# Substitutions in an antibody Fv against Immunity protein 26

The target is Immunity protein 26 from Pasteurellaceae: MKKIQFKEGDLFFINDIKVGKKVFSFENKYRLGKLIYISSLFKDMIGFIPSEDTFNTIPENLNEIKFLENVIYTGNSELKNSNWKIIGYQNITNNEITLTKRRVANAIMIKDDEIRICTDDDYKKYKNQGIAGLAAVHYLLTNI

The starting Fv, with heavy (HC) and light (LC) chains each numbered sequentially: VH: EVQLVESGGGLVQPGGSLRLSCAASEFTISDKYMSWVRQAPGKGLEWVSVITNDGTTYYADSVKGRFTISRDSSKNTLYLQMNSLRAEDTAVYYCARLVAGIGFVYWGQGTLVTVSS VL: DIQMTQPPSPLFASVGDRVTITCRASQSISDYLAWYQQKPGKAPKLLIYKIGGLMSGVPSRFSGSGSETEFTLTISSLQPDDFATYYCQQLYNAPYTFGQGTKVEIK

This is the structural model for those sequences.
Amino acid sequence: MKKIQFKEGDLFFINDIKVGKKVFSFENKYRLGKLIYISSLFKDMIGFIPSEDTFNTIPENLNEIKFLENVIYTGNSELKNSNWKIIGYQNITNNEITLTKRRVANAIMIKDDEIRICTDDDYKKYKNQGIAGLAAVHYLLTNI
Amino acid sequence: EVQLVESGGGLVQPGGSLRLSCAASEFTISDKYMSWVRQAPGKGLEWVSVITNDGTTYYADSVKGRFTISRDSSKNTLYLQMNSLRAEDTAVYYCARLVAGIGFVYWGQGTLVTVSS
Amino acid sequence: DIQMTQPPSPLFASVGDRVTITCRASQSISDYLAWYQQKPGKAPKLLIYKIGGLMSGVPSRFSGSGSETEFTLTISSLQPDDFATYYCQQLYNAPYTFGQGTKVEIK
Repeated sequence: MKKIQFKEGDLFFINDIKVGKKVFSFENKYRLGKLIYISSLFKDMIGFIPSEDTFNTIPENLNEIKFLENVIYTGNSELKNSNWKIIGYQNITNNEITLTKRRVANAIMIKDDEIRICTDDDYKKYKNQGIAGLAAVHYLLTNI
Repeated sequence: EVQLVESGGGLVQPGGSLRLSCAASEFTISDKYMSWVRQAPGKGLEWVSVITNDGTTYYADSVKGRFTISRDSSKNTLYLQMNSLRAEDTAVYYCARLVAGIGFVYWGQGTLVTVSS
Repeated sequence: DIQMTQPPSPLFASVGDRVTITCRASQSISDYLAWYQQKPGKAPKLLIYKIGGLMSGVPSRFSGSGSETEFTLTISSLQPDDFATYYCQQLYNAPYTFGQGTKVEIK
């Protein structure tokens, strides 16, 4: 049985990102991530929400951290290698589960569950889900 | 774990009828797109039919008018009613759950239908 | 109906080979393209969704690429477990047609 190193509800510190020899730095404006979705269906895919505030180091008090509602879907490599260090935990609310409502091809999904085929209005409302590579994660987090 | 178990296959004469069943576990069958896919001996996969979560049905041209896909939510079971059977309908019939836009993620073991005089 | 065409079967290969299987759609299917692996006596297994996304449990030696009408499945270094038949499928419109399959056999 493969040991799970992280779980839904985990809070993590989003450190600078290395892709090959390139370093994508957050320049002392680091965000926390809250892991709200680990896919059992799609290989290595996770969804997280970033903290509202940025920090120059790992904050001491995690109880009052507020998170944004924009979900970032990416691979789990930075969690597996502990570059995004697990620092705490918060329960996932029902509202946060519904933040994973998104379009995947011609289906509307919540987490791993498809809930309907897209209507014409759904295609207008929901962009097709992207899975962000690490450079794209950096771009998304610096352009909030 | 999601399981799909087909039954009802067997030997039937041309022109006959047969009803296949697929019992589903770990999910509510009427909430999902459910499909039949068949494979003639030594041949490739052929999509047969789908029923959507809102009950809309679609069929391959080769079976349209002869086959009817349906479900019974109280038994969590998918059905394929096959009428006016022909020799070319001989195949292993798979029950599969379609995740729309992704593919057939869950499959049953298949049930063999042989149409022969 | 959208026709899916795969190259003639079988494709002979040895362990360690890079294997490429092609699939062509008779019209654009956007990114609604899946790949399946099937071994004798078994149900098919979904490997790849949306052209190149891997399903959970699929080894990273599998990859998919292509767009619109032309698609490929690549196995970077063939392993003994990979001798099987591979099907592409379009999921753009019903009927959700499969290619005829490409069997990868030991050389």

Every structure and outcome here is a computed prediction, and none comes from measurement.

## 1. HC L98->R and LC D31->T

This pair of substitutions is disfavored by the calculation. In the starting design, our first reference, HC L98 in CDR-H3 grazes target E114, and LC D31 in CDR-L1 grazes target N128. Arginine might seem a natural partner for a glutamate, but the variant cannot be placed reliably on the target, so there are no new contacts to interpret. Neither substitution is kept.

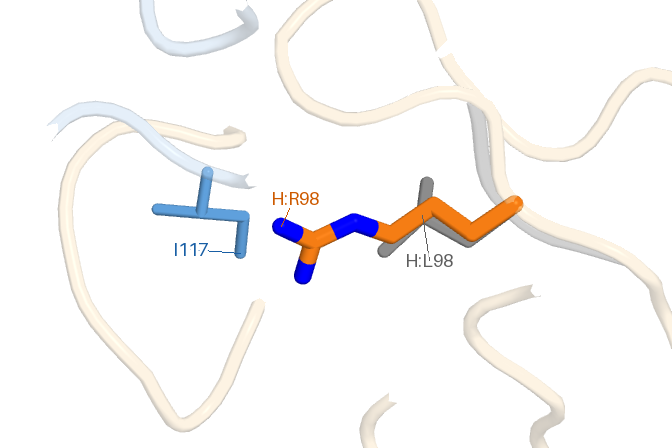
HC L98->R near target I117, with the old side chain in gray, the new one in orange and the target in blue. Here and below, any dashes link polar atoms that lie close in one sampled model; the text counts only contacts that most of the models share.

## 2. LC K50->L

LC K50->L is predicted to strengthen binding. The CDR-L2 lysine lies against target A105 and hydrogen-bonds to target N128. Leucine gives up that bond but keeps the A105 contact, while HC A100 gains a backbone-to-backbone hydrogen bond with target N106. A branched, nonpolar side chain may suit the alanine's small methyl group better than a charged one. This variant becomes the reference.

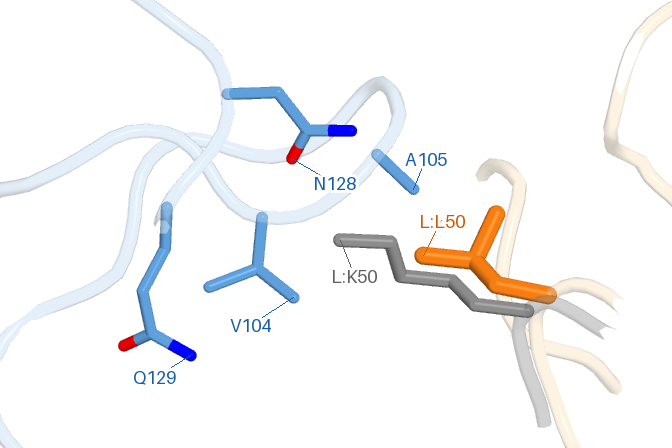
LC K50->L with target V104, A105, N128 and Q129.

## 3. HC Y33->F

With HC Y33->F, the modelled interaction gets weaker. Both tyrosine and phenylalanine at this CDR-H1 position rest against target I117. The only chemical difference is a hydroxyl that makes no evident bond to the target, so the contacts leave the loss unexplained. Tyrosine stays.

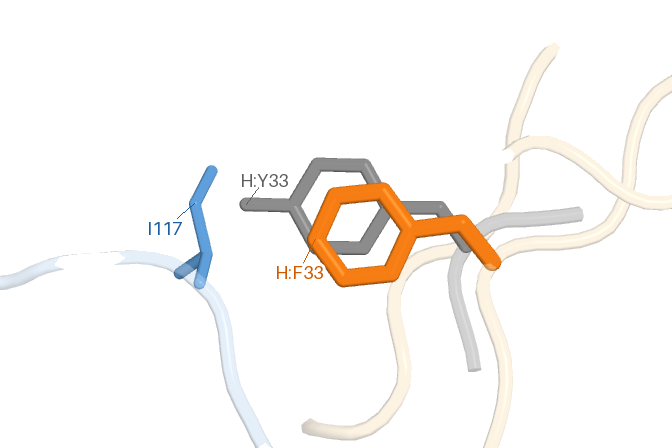
HC Y33->F beside target I117.

## 4. LC I51->T

The variant carrying LC I51->T outperforms the reference in silico. Neither residue at this CDR-L2 position makes lasting contact with the target, but LC Y32 gains a hydrogen bond to target N106. The effect is probably indirect, with the smaller, polar threonine perhaps letting neighboring loops settle differently. The substitution is carried forward.

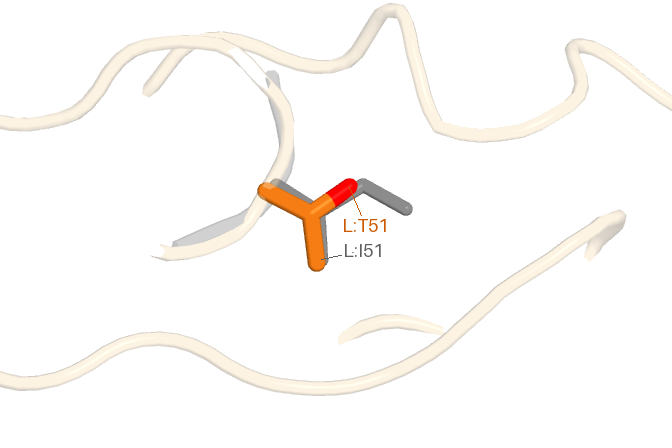
LC I51->T, with no target residue close enough to be drawn.

## 5. HC V99->I

HC V99->I is predicted to stabilize the complex. Valine in CDR-H3 sits against target E114, and isoleucine does the same. Glutamate has a nonpolar stem beneath its charged tip, and one extra carbon may fill the adjacent space more snugly while preserving valine's branched shape. Isoleucine joins the reference.

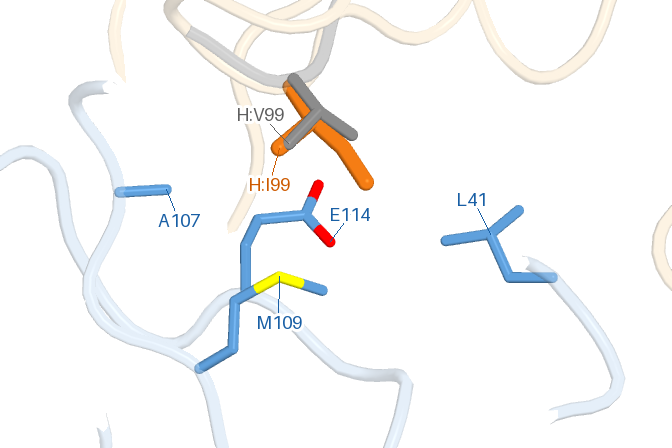
HC V99->I among target L41, A107, M109 and E114.

## 6. HC A100->Q

The calculation sees little difference with HC A100->Q. Like alanine, glutamine at this CDR-H3 position touches target N106 and I117 and forms the backbone-to-backbone hydrogen bond with N106. LC Y32 also picks up a hydrogen bond to target R103, without a net benefit. Since a backbone bond needs no particular side chain, this position may have some freedom. The reference keeps alanine.

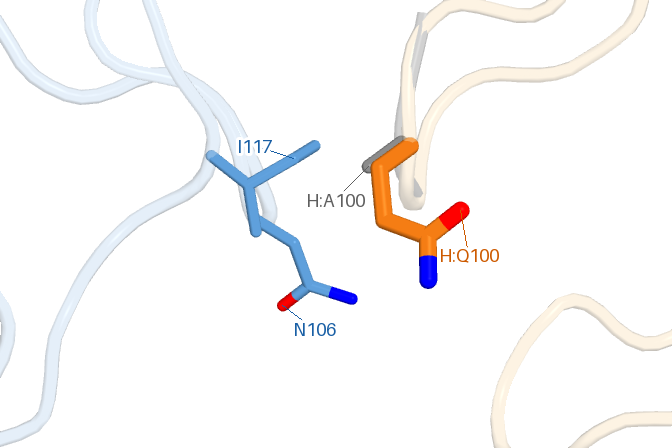
HC A100->Q with target N106 and I117.

## 7. HC I102->R and LC L91->M

Together, these substitutions are strongly disfavored by the calculation. In the reference, HC I102 in CDR-H3 nestles against target F42 and V104, while LC L91 in CDR-L3 only skims target N106. The variant has no dependable docked arrangement. Forcing arginine's charge against a hydrophobic patch is a plausible cause, although the methionine's share cannot be separated out. Both are dropped.

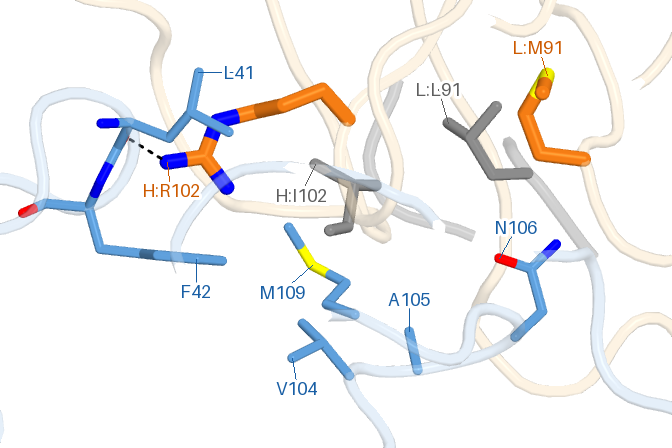
HC I102->R and LC L91->M with target L41, F42, V104, A105, N106 and M109.

## 8. HC Y33->F and LC S56->M

This combination underperforms in silico. HC F33 again preserves the contact with target I117. In CDR-L2, LC S56 touches target L41, bonds with it backbone to backbone, and hydrogen-bonds to the backbone of target S40. Methionine retains the L41 bond and spreads across target S40, L41, F42 and K43, but loses the S40 bond.

The broader contact does not rescue the variant. Because HC Y33->F was already disfavored alone, the decline cannot be pinned on methionine. The reference is unchanged.

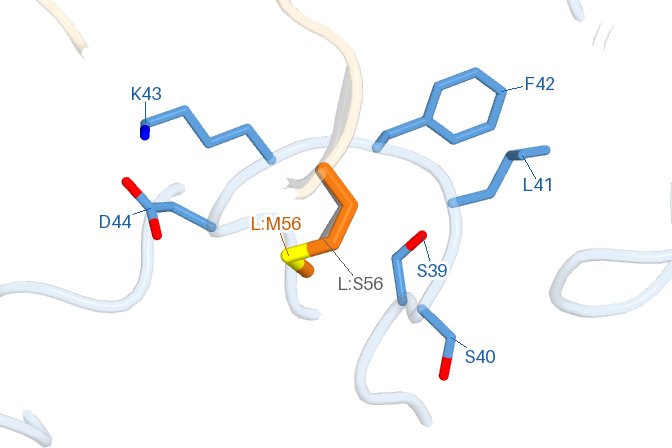
LC S56->M along target S39, S40, L41, F42, K43 and D44.

## 9. HC T52->N and HC L98->G

The modelled interaction gets stronger with this pair. HC T52 in CDR-H2 has no consistent target contact, whereas asparagine reaches target I117, and its neighbor HC N53 now meets target R116. At HC 98, glycine remains as marginal to target E114 as leucine was. Meanwhile, HC K32 stops leaning on target E114, and HC Y33 leaves target I117.

Contact thus shifts from CDR-H1 toward CDR-H2. Removing the leucine side chain may allow that adjustment, but the gain belongs to the pair, and both enter the reference.

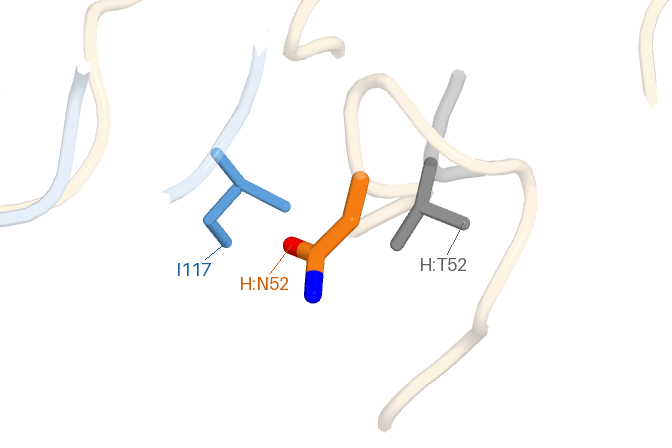
HC T52->N beside target I117.

## 10. HC Y33->L

HC Y33->L leaves predicted binding about the same. In the current reference, the tyrosine only brushes target E114. Leucine restores contact with target I117, a sensible nonpolar pairing, but HC V105 loses its contact with target L41. These changes may offset each other, and an aromatic ring appears dispensable in this background. Tyrosine is retained.

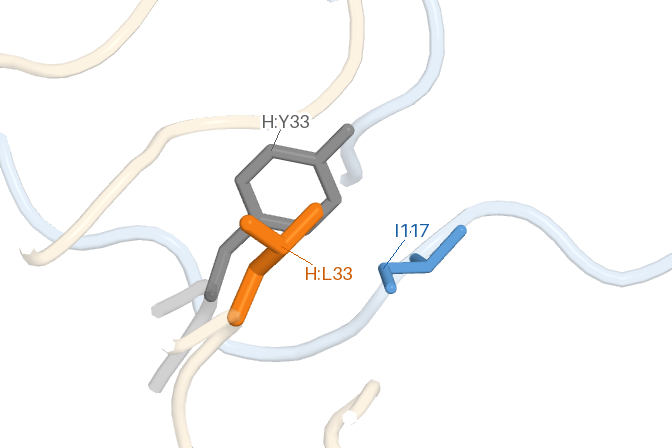
HC Y33->L near target I117.

## 11. HC N53->Y

In silico, HC N53->Y performs on a par with the reference. Both residues at this CDR-H2 position lie against target R116, and with tyrosine, HC K32 regains its contact with target E114. Aromatic rings often pair well with arginine, yet the larger side chain brings no clear advantage here. Asparagine remains.

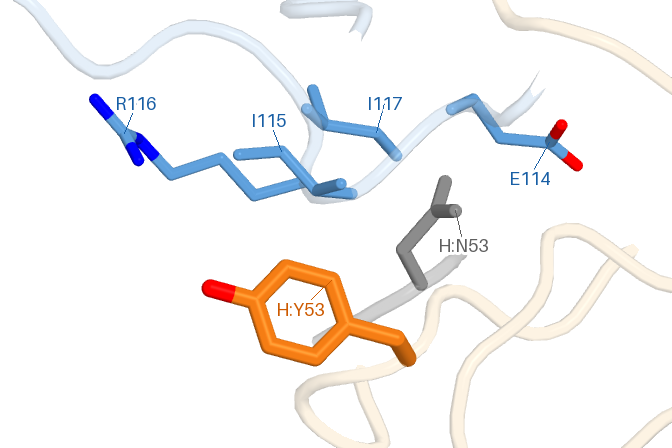
HC N53->Y with target E114, I115, R116 and I117.

## 12. HC R97->G and HC G101->L

These CDR-H3 substitutions are predicted to weaken binding substantially. HC R97 forms a salt bridge with target E114, which glycine cannot replace. HC G101 lightly touches target A105 and N106, and leucine makes fuller contact with N106.

Next door, HC A100 loses both its backbone bond and its packing with target N106, and its backbone bonds to target E114 instead. HC K32 also loses a salt bridge with target D113. Lost charge pairing and a displaced loop could both contribute, so neither substitution can be blamed alone. Both are discarded.

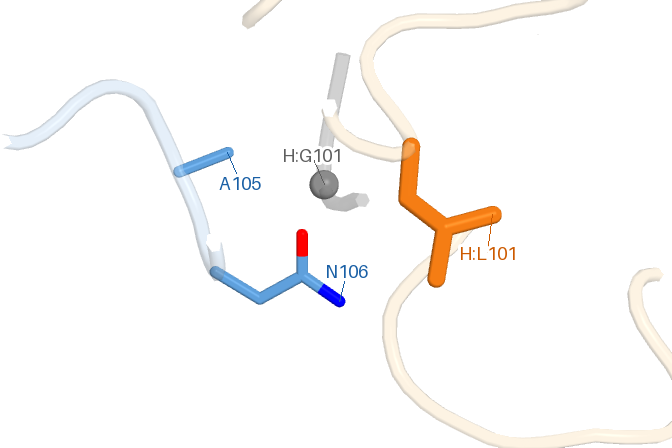
HC G101->L beside target A105 and N106.

## 13. HC G98->K

HC G98->K is predicted to destabilize the complex markedly. Lysine, like glycine, hardly engages target E114, so the added charge finds no salt bridge. Around it, HC K32 loses its bridge to target D113, HC N52 leaves target I117, and HC N53 trades contact with target R116 for a hydrogen bond to the backbone of target I115. HC Y33 moves against target E114 and I117.

This partly reverses the shift seen in variant 9, suggesting that a side chain at HC 98 disturbs how the surrounding loops sit. Glycine stays.

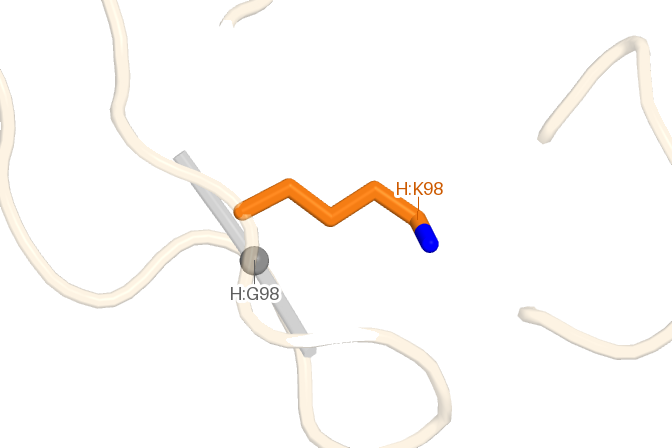
HC G98->K, with no target residue near enough to be shown.

## 14. HC G98->N and LC L50->M

The calculation disfavors this pair. Asparagine at HC 98 stays at the fringe of target E114, and methionine at LC 50 keeps leucine's contact with target A105. HC Y33 returns to target I117 and the HC A100 backbone bonds to target E114, while HC N53 loses target R116. The resemblance to variant 13 hints at HC 98, though methionine may also contribute. Neither is adopted.

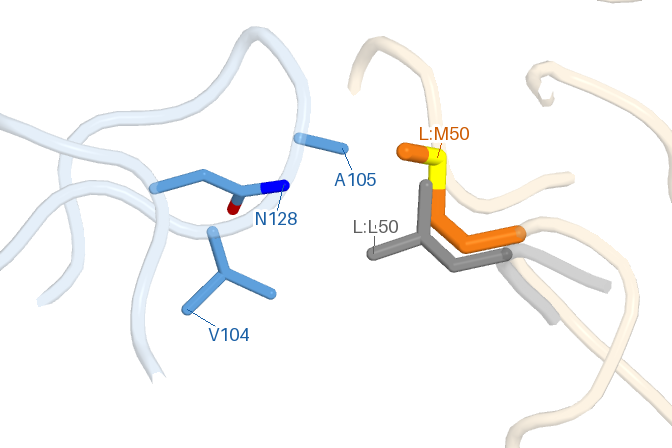
LC L50->M with target V104, A105 and N128.

## The final design

The best design is variant 9, which carries HC T52->N, HC L98->G, HC V99->I, LC K50->L and LC I51->T. It far outperforms the starting Fv in silico, and its interface is predicted with confidence.

Its sequence is: VH: EVQLVESGGGLVQPGGSLRLSCAASEFTISDKYMSWVRQAPGKGLEWVSVINNDGTTYYADSVKGRFTISRDSSKNTLYLQMNSLRAEDTAVYYCARGIAGIGFVYWGQGTLVTVSS VL: DIQMTQPPSPLFASVGDRVTITCRASQSISDYLAWYQQKPGKAPKLLIYLTGGLMSGVPSRFSGSGSETEFTLTISSLQPDDFATYYCQQLYNAPYTFGQGTKVEIK

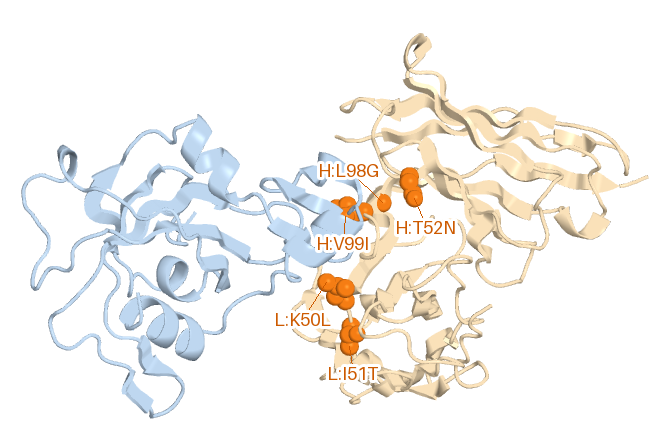
The whole final complex, with the target in pale blue, the binder in pale orange and side chains that differ from the start as orange spheres.

## What this target wants

The predictions favor nonpolar cover for the target's L41 and F42 loop and nearby V104 and A105. HC I102 meets target F42 and V104, LC Y49 adds an aromatic ring at F42, and HC V105 and LC M55 cover target L41. Beside target A105, leucine is preferred to lysine at LC 50.

Hydrogen bonds frame this patch. The backbones of LC L54, S56 and V58 engage target L41 and K43, and LC S56 also bonds to target S40. The HC A100 backbone holds target N106, while LC Y32 bonds to both R103 and N106 of the target.

The acidic target residues D113 and E114 pair with basic side chains at HC K32 and HC R97, with isoleucine favored over valine alongside at HC 99. CDR-H2 covers target R116 and I117 through HC N52, N53 and D54. Away from direct contact, the models prefer glycine at HC 98 and threonine at LC 51.

The calculations argue against lysine at HC 98 and phenylalanine at HC 33. Less certainly, since these came in pairs, they discourage a charge at HC 102, removing HC R97 and enlarging HC G101. Extra bulk at HC 53 or HC 100 is tolerated but brings no predicted gain.